The starting design was a 64-residue helical minibinder set against a single-stranded DNA-binding protein from Actinomycetota. All structures and outcomes here were computed rather than measured, so every statement about binding is a prediction.

Target sequence: MRLHGRWQGALERELPSGDRLVTARVVVARPEGGVDALDCAVWPPGLRRRVLAWADGTQVEVAGSLRRRFFRTPAGAASRYEVQVQQIRRAPGPRGRRAATS

Starting binder: NNEEPLTKREFAKLHSKQYKKKFKKAFRKGRKALKKLLRVFIPGMSEDEYNEMVDIYEEVLKNL

The predicted pose of the binder on its target:
């Protein structure tokens, strides 16, 4: 699965196990208008350091897979799908730095 | 918001305690019954994901 969008809300978290991840969202524009916000998880240390350096709103290309993630909430145990990031890089948006037709 | 990420094992411990009677009953019935209960609580996983989670729940429930 590949996504283009704005990277937002990156936050590094530590699990009770001592494992670390970065959580964030990718905001993807729909062709017809509106947006979809997809929850993302970044586990590899190198990728975590990379994405933590980026400002909110950074345009990115994300390659990853849907994986079920698990949480403790005030209401108890909960889970949902998130994008497990395999590759991510800064990229121009759909109309980024490509030459204009003029 | 107030969500704390968990590993699969940490989740299984919490989730099993939250619904202890149901999970102990399913555990006594066997792996197939436990997997059916997981499909009710966590719909939409792949078969490989269910098999992995069932293995974890079996281990957790053995010690609960």
């Amino acid at each position: 699965m590949r996504l283009h969008g704005r990277w937002q809300g990156a936050l590094e978290r530590e699990l009770p196990s001592g494992d670390r991840l970065v959580t964030a969202r990718v905001v993807v524009a729909r062709p017809e208008g509106g947006v979809d916000a997809l929850d993302c998880a970044v586990w590899p240390p190198g990728l975590r350091r990379r994405v933590l350096a980026w400002a909110d709103g950074t345009q990115v290309e994300v390659a990853g897979s849907l994986r079920r993630r698990f949480f403790r909430t005030p209401a108890g145990a909960a889970s949902r799908y998130e994008v497990q990031v395999q590759q991510i890089r800064r990229a121009p948006g759909p109309r980024g730095r490509r030459a204009a037709t003029s | 918001n107030n969500e704390e990420p968990l590993t699969k094992r940490e989740f299984a411990k919490l989730h099993s305690k939250q619904y202890k009677k149901k999970f102990k009953k399913a555990f006594r019935k066997g792996r197939k019954a436990l997997k059916k209960l997981l499909r009710v609580f966590i719909p939409g996983m792949s078969e490989d994901e269910y098999n992995e989670m069932v293995d974890i729940y079996e281990e957790v429930l053995k010690n609960l």

The binder's N-terminal loop ran along the target strand carrying Phe70, Phe71 and Arg72, paired to it by backbone hydrogen bonds from Glu4 and Leu6. Its first helix presented Lys8, Phe11, Leu14 and His15 to a surface formed by the target's Phe70, Arg72, Ala77 and Ala78. A later binder loop, Ile42 to Met45, met the target's Arg68 and Tyr81. Each mutant was built on the best design so far, called the reference, and compared with it.

## Mutant 1: L6A+E10K

Predicted binding after L6A+E10K was greatly reduced, and no reliable pose emerged. In the reference, binder Leu6 had paired with the backbone of target Phe70 and packed against Phe71 and Arg72, while binder Glu10 hydrogen-bonded to the backbone of target Ser17. Alanine removes most of that packing surface and lysine reverses a charge, but their effects could not be separated here.

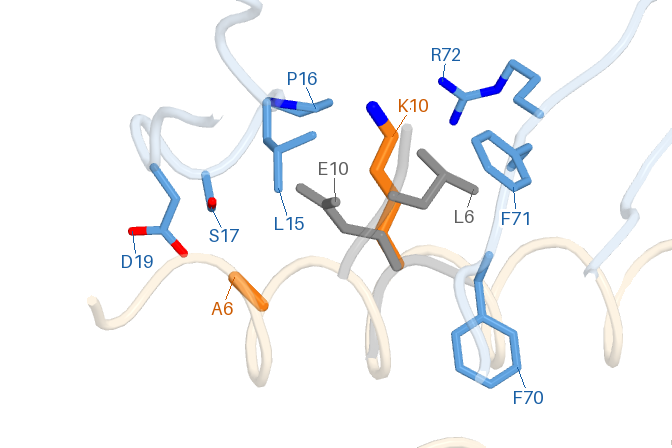
L6A+E10K laid onto the reference pose, with old side chains in gray, new ones in orange and target residues, including Ser17, Phe70, Phe71 and Arg72, in blue. In every panel, a dashed line is a polar contact in that particular model; the description keeps to bonds found in a majority of the models.

## Mutant 2: E4D

E4D was predicted to be about as tight as the reference. The shorter aspartate kept both the backbone hydrogen bond and the salt bridge to target Arg72, and also packed against it. Either acid seemed able to reach the arginine, and the reference stayed as it was.

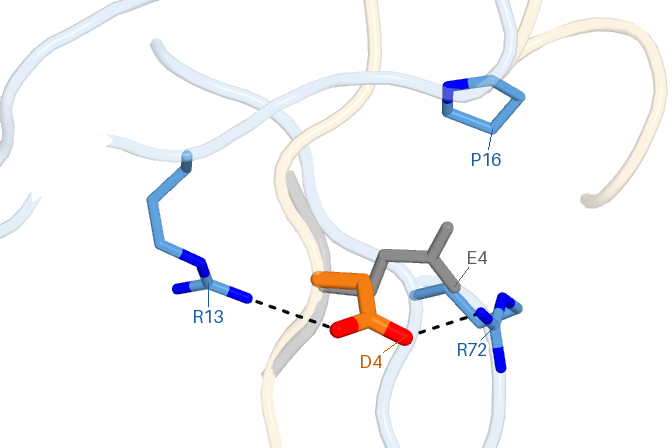
E4D beside target Arg13, Pro16 and Arg72.

## Mutant 3: L6K

Modelling L6K suggested much poorer binding, with no dependable placement of the binder. Lysine has a long aliphatic stem, but it lacks leucine's branch and would bring a positive charge close to target Arg72. This time, changing Leu6 alone was enough to lose the pose.

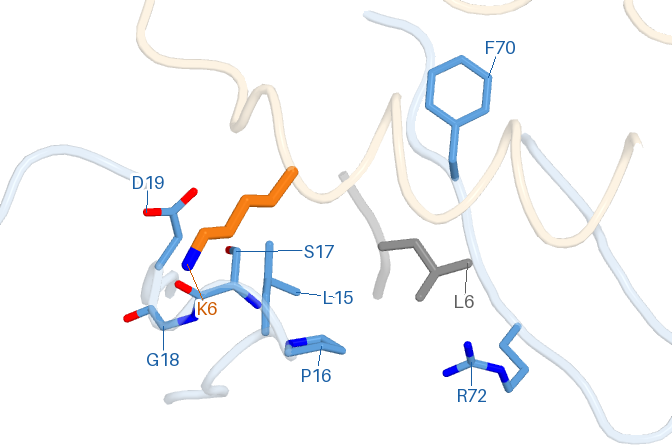
L6K laid onto the reference pose, near target Leu15, Pro16, Phe70 and Arg72.

## Mutant 4: L14A

After L14A, predicted binding was weaker and the pose uncertain. Binder Leu14 had reached from the first helix to pack on target Arg72 and Ala77. Alanine suits a helix well, so the likelier trouble was that a methyl group could not cover the same surface.

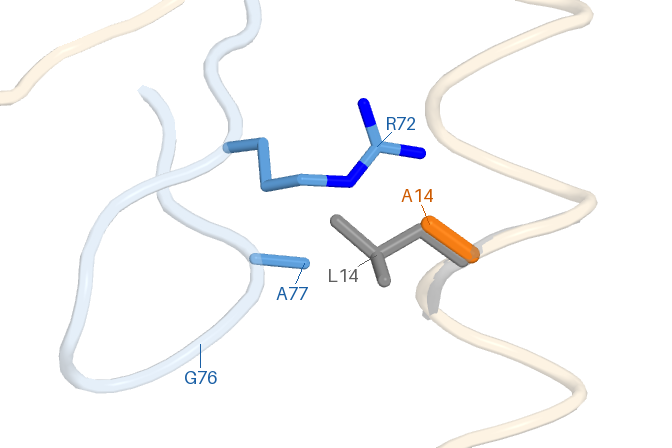
L14A facing target Arg72, Gly76 and Ala77.

## Mutant 5: K8P

K8P came out as probably looser than the reference, without a trustworthy pose. Binder Lys8, near the start of the first helix, had rested against target Phe70. Proline offers less reach toward that ring and also constrains the backbone, and either could have contributed.

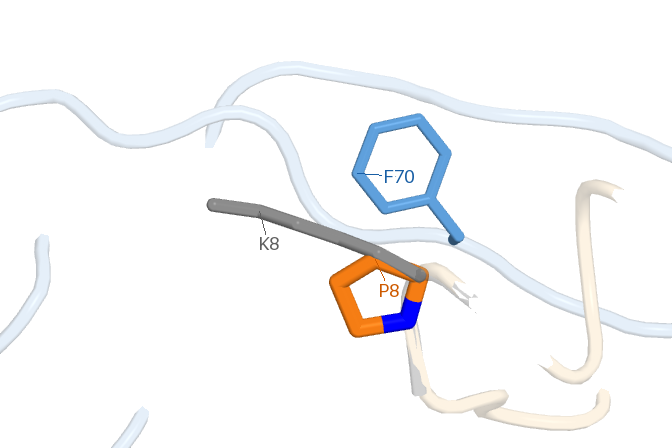
K8P laid onto the reference pose, next to target Phe70.

## Mutant 6: L6F

The calculation for L6F pointed to far weaker binding, and the binder found no convincing position. Phenylalanine preserved the hydrophobic character of Leu6, so that property was evidently not sufficient. A rigid, flat ring may fit poorly against target Phe71 and Arg72 while the backbone stays paired with Phe70.

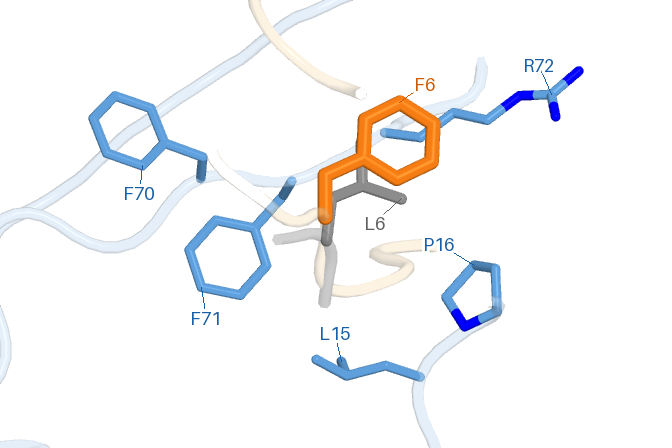
L6F among target Leu15, Pro16, Phe70, Phe71 and Arg72.

## Mutant 7: E4Q

Predicted binding improved with E4Q. Binder Gln4 gave up the salt bridge to target Arg72 but kept the backbone pairing with it, and now hydrogen-bonded to the backbone of target Glu14 and packed on Pro16. Elsewhere, binder Glu3 stopped packing on target Thr73.

An amide can donate hydrogen bonds as well as accept them, which neither glutamate nor aspartate normally can. Tying the binder's loop to a second stretch of the target was plausibly worth more than the ion pair. E4Q was carried forward in the new reference.

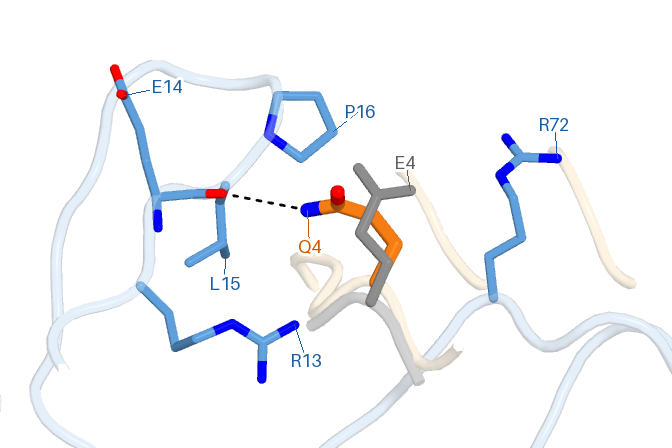
E4Q with target Glu14, Pro16 and Arg72.

## Mutant 8: L6Y+E49D

L6Y+E49D was expected to bind far more loosely than the reference, and its pose was unreliable. Binder Leu6 by now packed on target Pro16 as well as Phe71 and Arg72, whereas Glu49, in the binder's fourth helix, only grazed target Arg68 and Tyr81. The phenylalanine result made the tyrosine ring the natural suspect, though E49D was never tested alone.

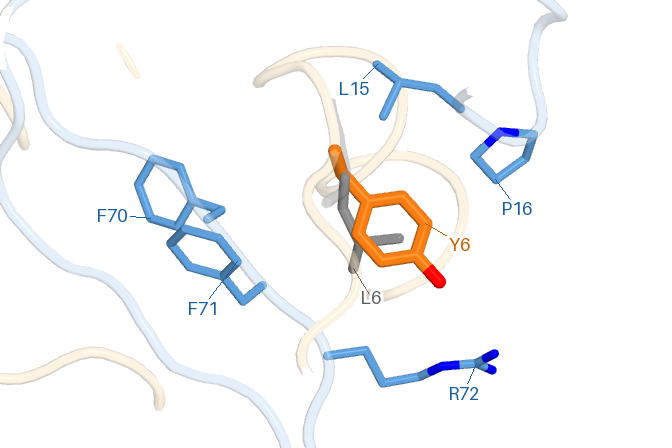
L6Y beside target Pro16, Phe70, Phe71 and Arg72.

## Mutant 9: K8R

The model of K8R indicated poorer binding. Binder Arg8 packed on target Phe70 just as lysine had, while binder Ile42 lost its packing on target Arg68. The bulkier guanidinium may have been awkward on this arginine-rich surface, but the contacts gave no clear explanation.

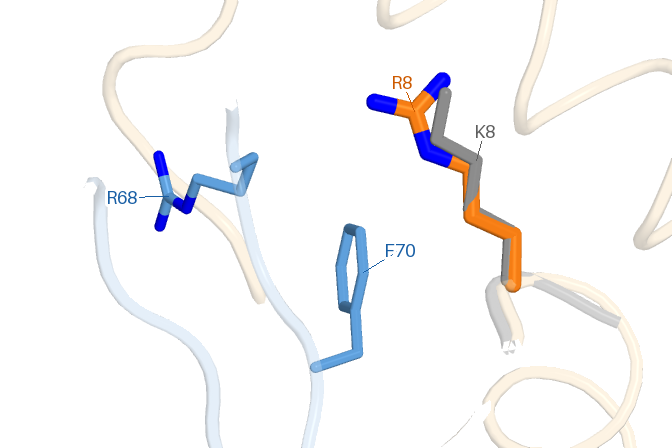
K8R near target Arg68 and Phe70.

## Mutant 10: L6E

With L6E, predicted binding fell sharply and no credible pose remained. An acid might seem a good partner for target Arg72, but binder Leu6 had also packed on Pro16 and Phe71. A carboxylate there would probably shed water without adequate compensation, and could not reproduce leucine's nonpolar fit.

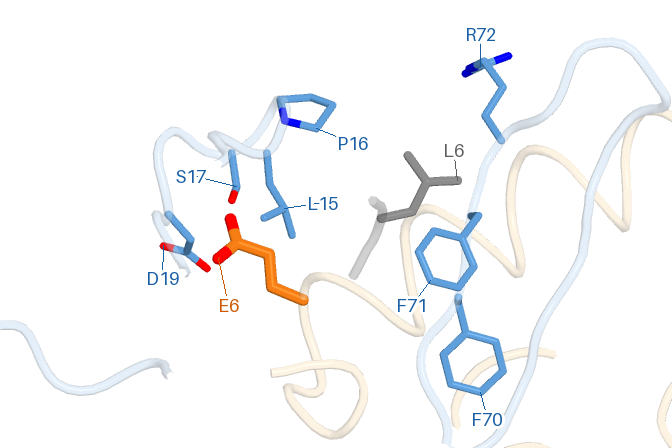
L6E laid onto the reference pose, among target Pro16, Phe70, Phe71 and Arg72.

## Mutant 11: L14T

L14T was judged likely to be much looser than the reference. Binder Thr14 hydrogen-bonded to target Arg72, but leucine's packing on Arg72 and Ala77 was gone. Binder Glu3 regained target Thr73, and binder Ile42 left target Arg68. Like alanine, threonine was probably too short to lie along the arginine, and its β-branch is also less comfortable in a helix.

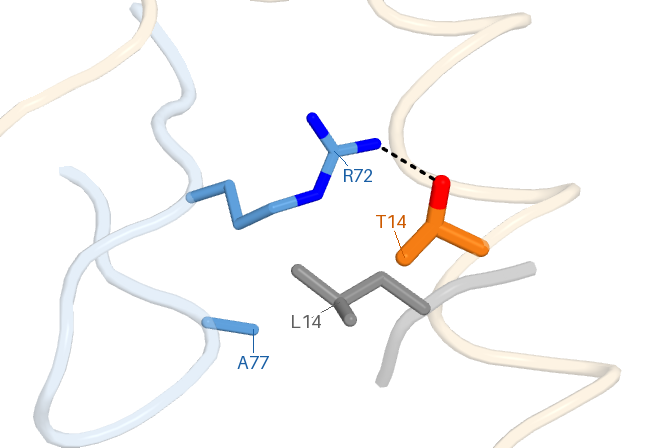
L14T facing target Arg72 and Ala77.

## Mutant 12: H15V

Modelling H15V suggested better binding. Binder His15 had packed on target Ala77, which the valine only brushed. Binder Ile42 shifted from target Arg68 to Phe70, Glu3 packed on target Thr73, and Gln18 lost its hydrogen bond to the backbone of target Ala77.

These exchanges did not obviously add up to a gain, though a compact nonpolar residue may have let the helix settle more easily than the imidazole did. H15V was retained in the reference.

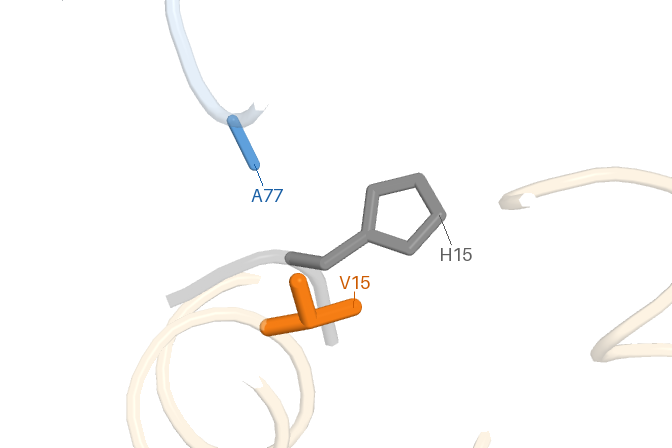
H15V opposite target Ala77.

## Mutant 13: P5M

Predicted binding after P5M was much reduced. Binder Pro5 had packed on target Arg13 and Leu15; methionine kept Leu15 and reached Leu21 and Phe71 instead of Arg13. Its neighbours fared badly: Glu3 lost a backbone hydrogen bond to target Arg13, Gln4 lost its bond to target Glu14, and Leu6 came off target Pro16. Proline's rigidity had probably held the loop in shape for all these contacts.

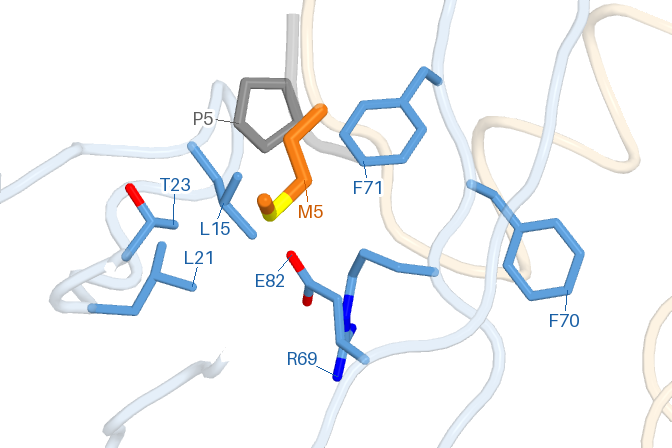
P5M with target Leu15, Leu21 and Phe71.

## Mutant 14: V15I

V15I appeared in the prediction to be looser than the reference. Binder Ile15 packed on target Ala77, where valine had made only glancing contact. Since histidine had also packed there and also trailed valine, this position may prefer a small side chain, although the contacts alone did not show why.

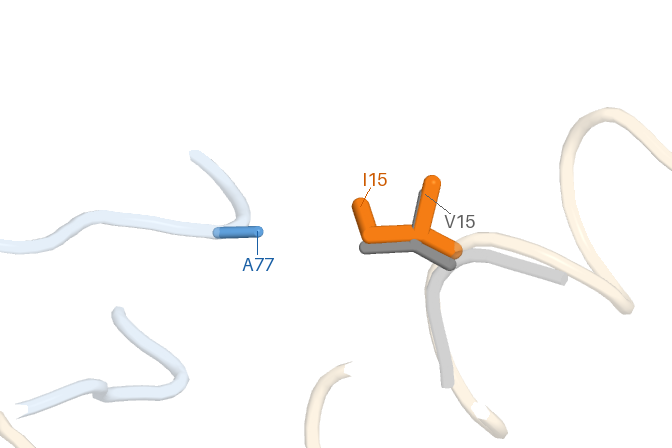
V15I opposite target Ala77.

## Mutant 15: M45E

The calculation for M45E pointed to stronger binding. Binder Met45 had simply packed on target Arg68, whereas glutamate formed a salt bridge with it and a hydrogen bond to Tyr81. Binder Gln18 recovered its bond to the backbone of target Ala77, and Ile42 moved from target Phe70 back to Arg68. Binder Glu49 lost a hydrogen bond to Tyr81, and Met53 left Phe70.

A carboxylate suits adjacent arginine and tyrosine side chains because both can donate hydrogen bonds, and that match presumably outweighed the losses. M45E joined the reference.

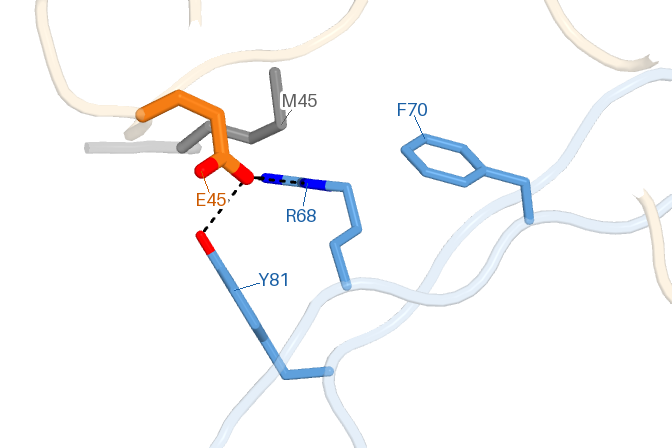
M45E with target Arg68, Phe70 and Tyr81.

## Mutant 16: L6K

When L6K was introduced into this reference, predicted binding dropped steeply and the pose was again unresolved. The gains made elsewhere evidently could not make up for losing leucine's fit against target Pro16, Phe71 and Arg72.

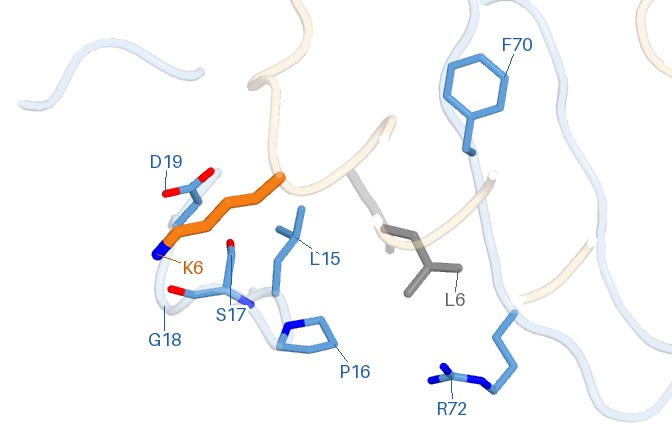
L6K laid onto the reference pose, near target Pro16, Phe70 and Arg72.

## Mutant 17: L6G+L14E

L6G+L14E was computed to be far looser than the reference and gave no reliable pose. Both binder leucines had packed on target Arg72, with Leu14 also covering Ala77. Glycine removes the side chain at position 6 and makes a paired backbone more flexible. That could have been enough to explain the loss, so this mutant said little about the glutamate.

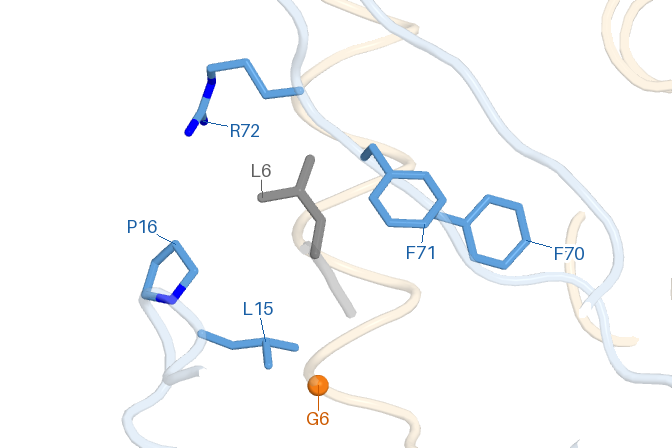
L6G laid onto the reference pose, beside target Pro16, Phe70, Phe71 and Arg72.

## Mutant 18: T7S+I42L

The model of T7S+I42L indicated improved binding. Binder Leu42 packed on both target Arg68 and Phe70, where isoleucine had alternated between them in successive references. Binder position 7 stayed peripheral: threonine had grazed target Leu15, Ser17 and Asp19, and serine grazed Leu15 and Phe70. Binder Leu6, Val15 and Glu45 also gained packing, on target Phe70, Ala77 and Tyr81 respectively.

Leucine branches farther from the backbone than isoleucine, which may have helped it span both partners, but neither substitution was tested alone. Both were carried forward.

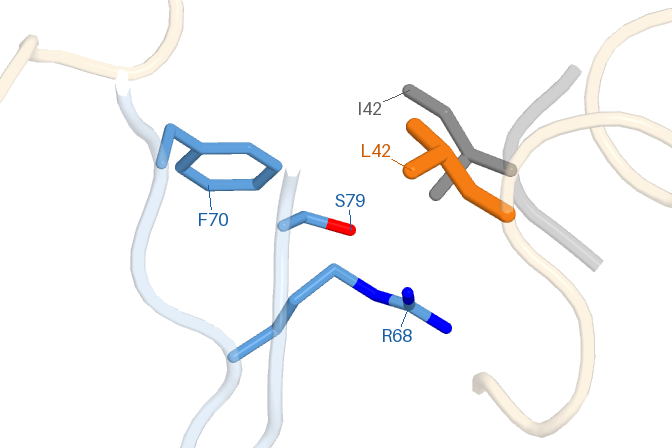
I42L with target Arg68, Phe70 and Ser79.

## Mutant 19: L14E

Predicted binding after L14E was essentially unchanged. The binder's new glutamate still packed on target Arg72 and added a salt bridge to it, but no longer covered Ala77, and binder Glu45 lost its packing on target Tyr81. Unlike alanine or threonine, glutamate seemed long enough to lie along the arginine, with its charge perhaps offsetting the lost packing. This also pointed to L6G as the main problem in the earlier double mutant. The reference kept Leu14.

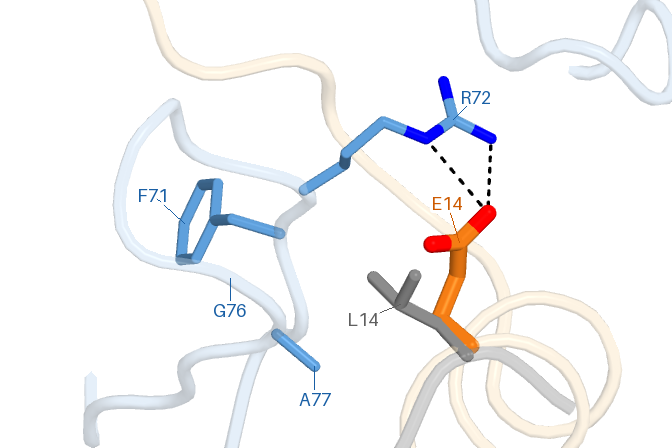
L14E near target Arg72, Gly76 and Ala77.

## The final design

The best design overall was mutant 18, carrying E4Q+T7S+H15V+I42L+M45E. It was predicted to bind far better than the starting design, with a confidently modelled interface.

Final binder: NNEQPLSKREFAKLVSKQYKKKFKKAFRKGRKALKKLLRVFLPGESEDEYNEMVDIYEEVLKNL

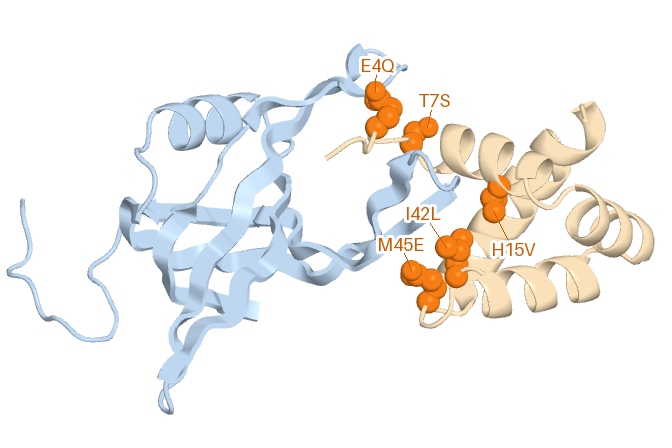
The final complex, with the target in pale blue, the binder in pale orange and the side chains that differ from the start as orange spheres.

## What this target wants

The predictions favor a binder loop that pairs its backbone with target Phe70 and Arg72 and also reaches the segment from Arg13 to Pro16. Leucine at binder position 6 was central, since every mutant that replaced it, whether with a small, charged or aromatic residue, lost a reliable pose. Proline at position 5 appeared to hold the loop in shape, and glutamine at position 4, bonding to the target backbone, was preferred to either acid.

On the first helix, the models favor lysine at position 8 against target Phe70, over arginine or proline. Position 14 seemed to need enough length to pack along target Arg72, which leucine and glutamate supplied and alanine and threonine did not. At position 15, opposite target Ala77, compact valine did better than histidine or isoleucine. Binder Phe11 packed on target Phe70, Ala77 and Ala78 in both the starting and final designs but was never varied.

In the later loop, the predictions favor glutamate at position 45 to engage target Arg68 and Tyr81, alongside the backbone hydrogen bonds from binder Pro43 and Gly44. Leucine at position 42, spanning target Arg68 and Phe70, was favored only in company with Ser7. Although the site is rich in arginine, the models argue against adding acids indiscriminately, or accepting a new contact at the expense of the packing and backbone bonds around binder positions 4 to 6.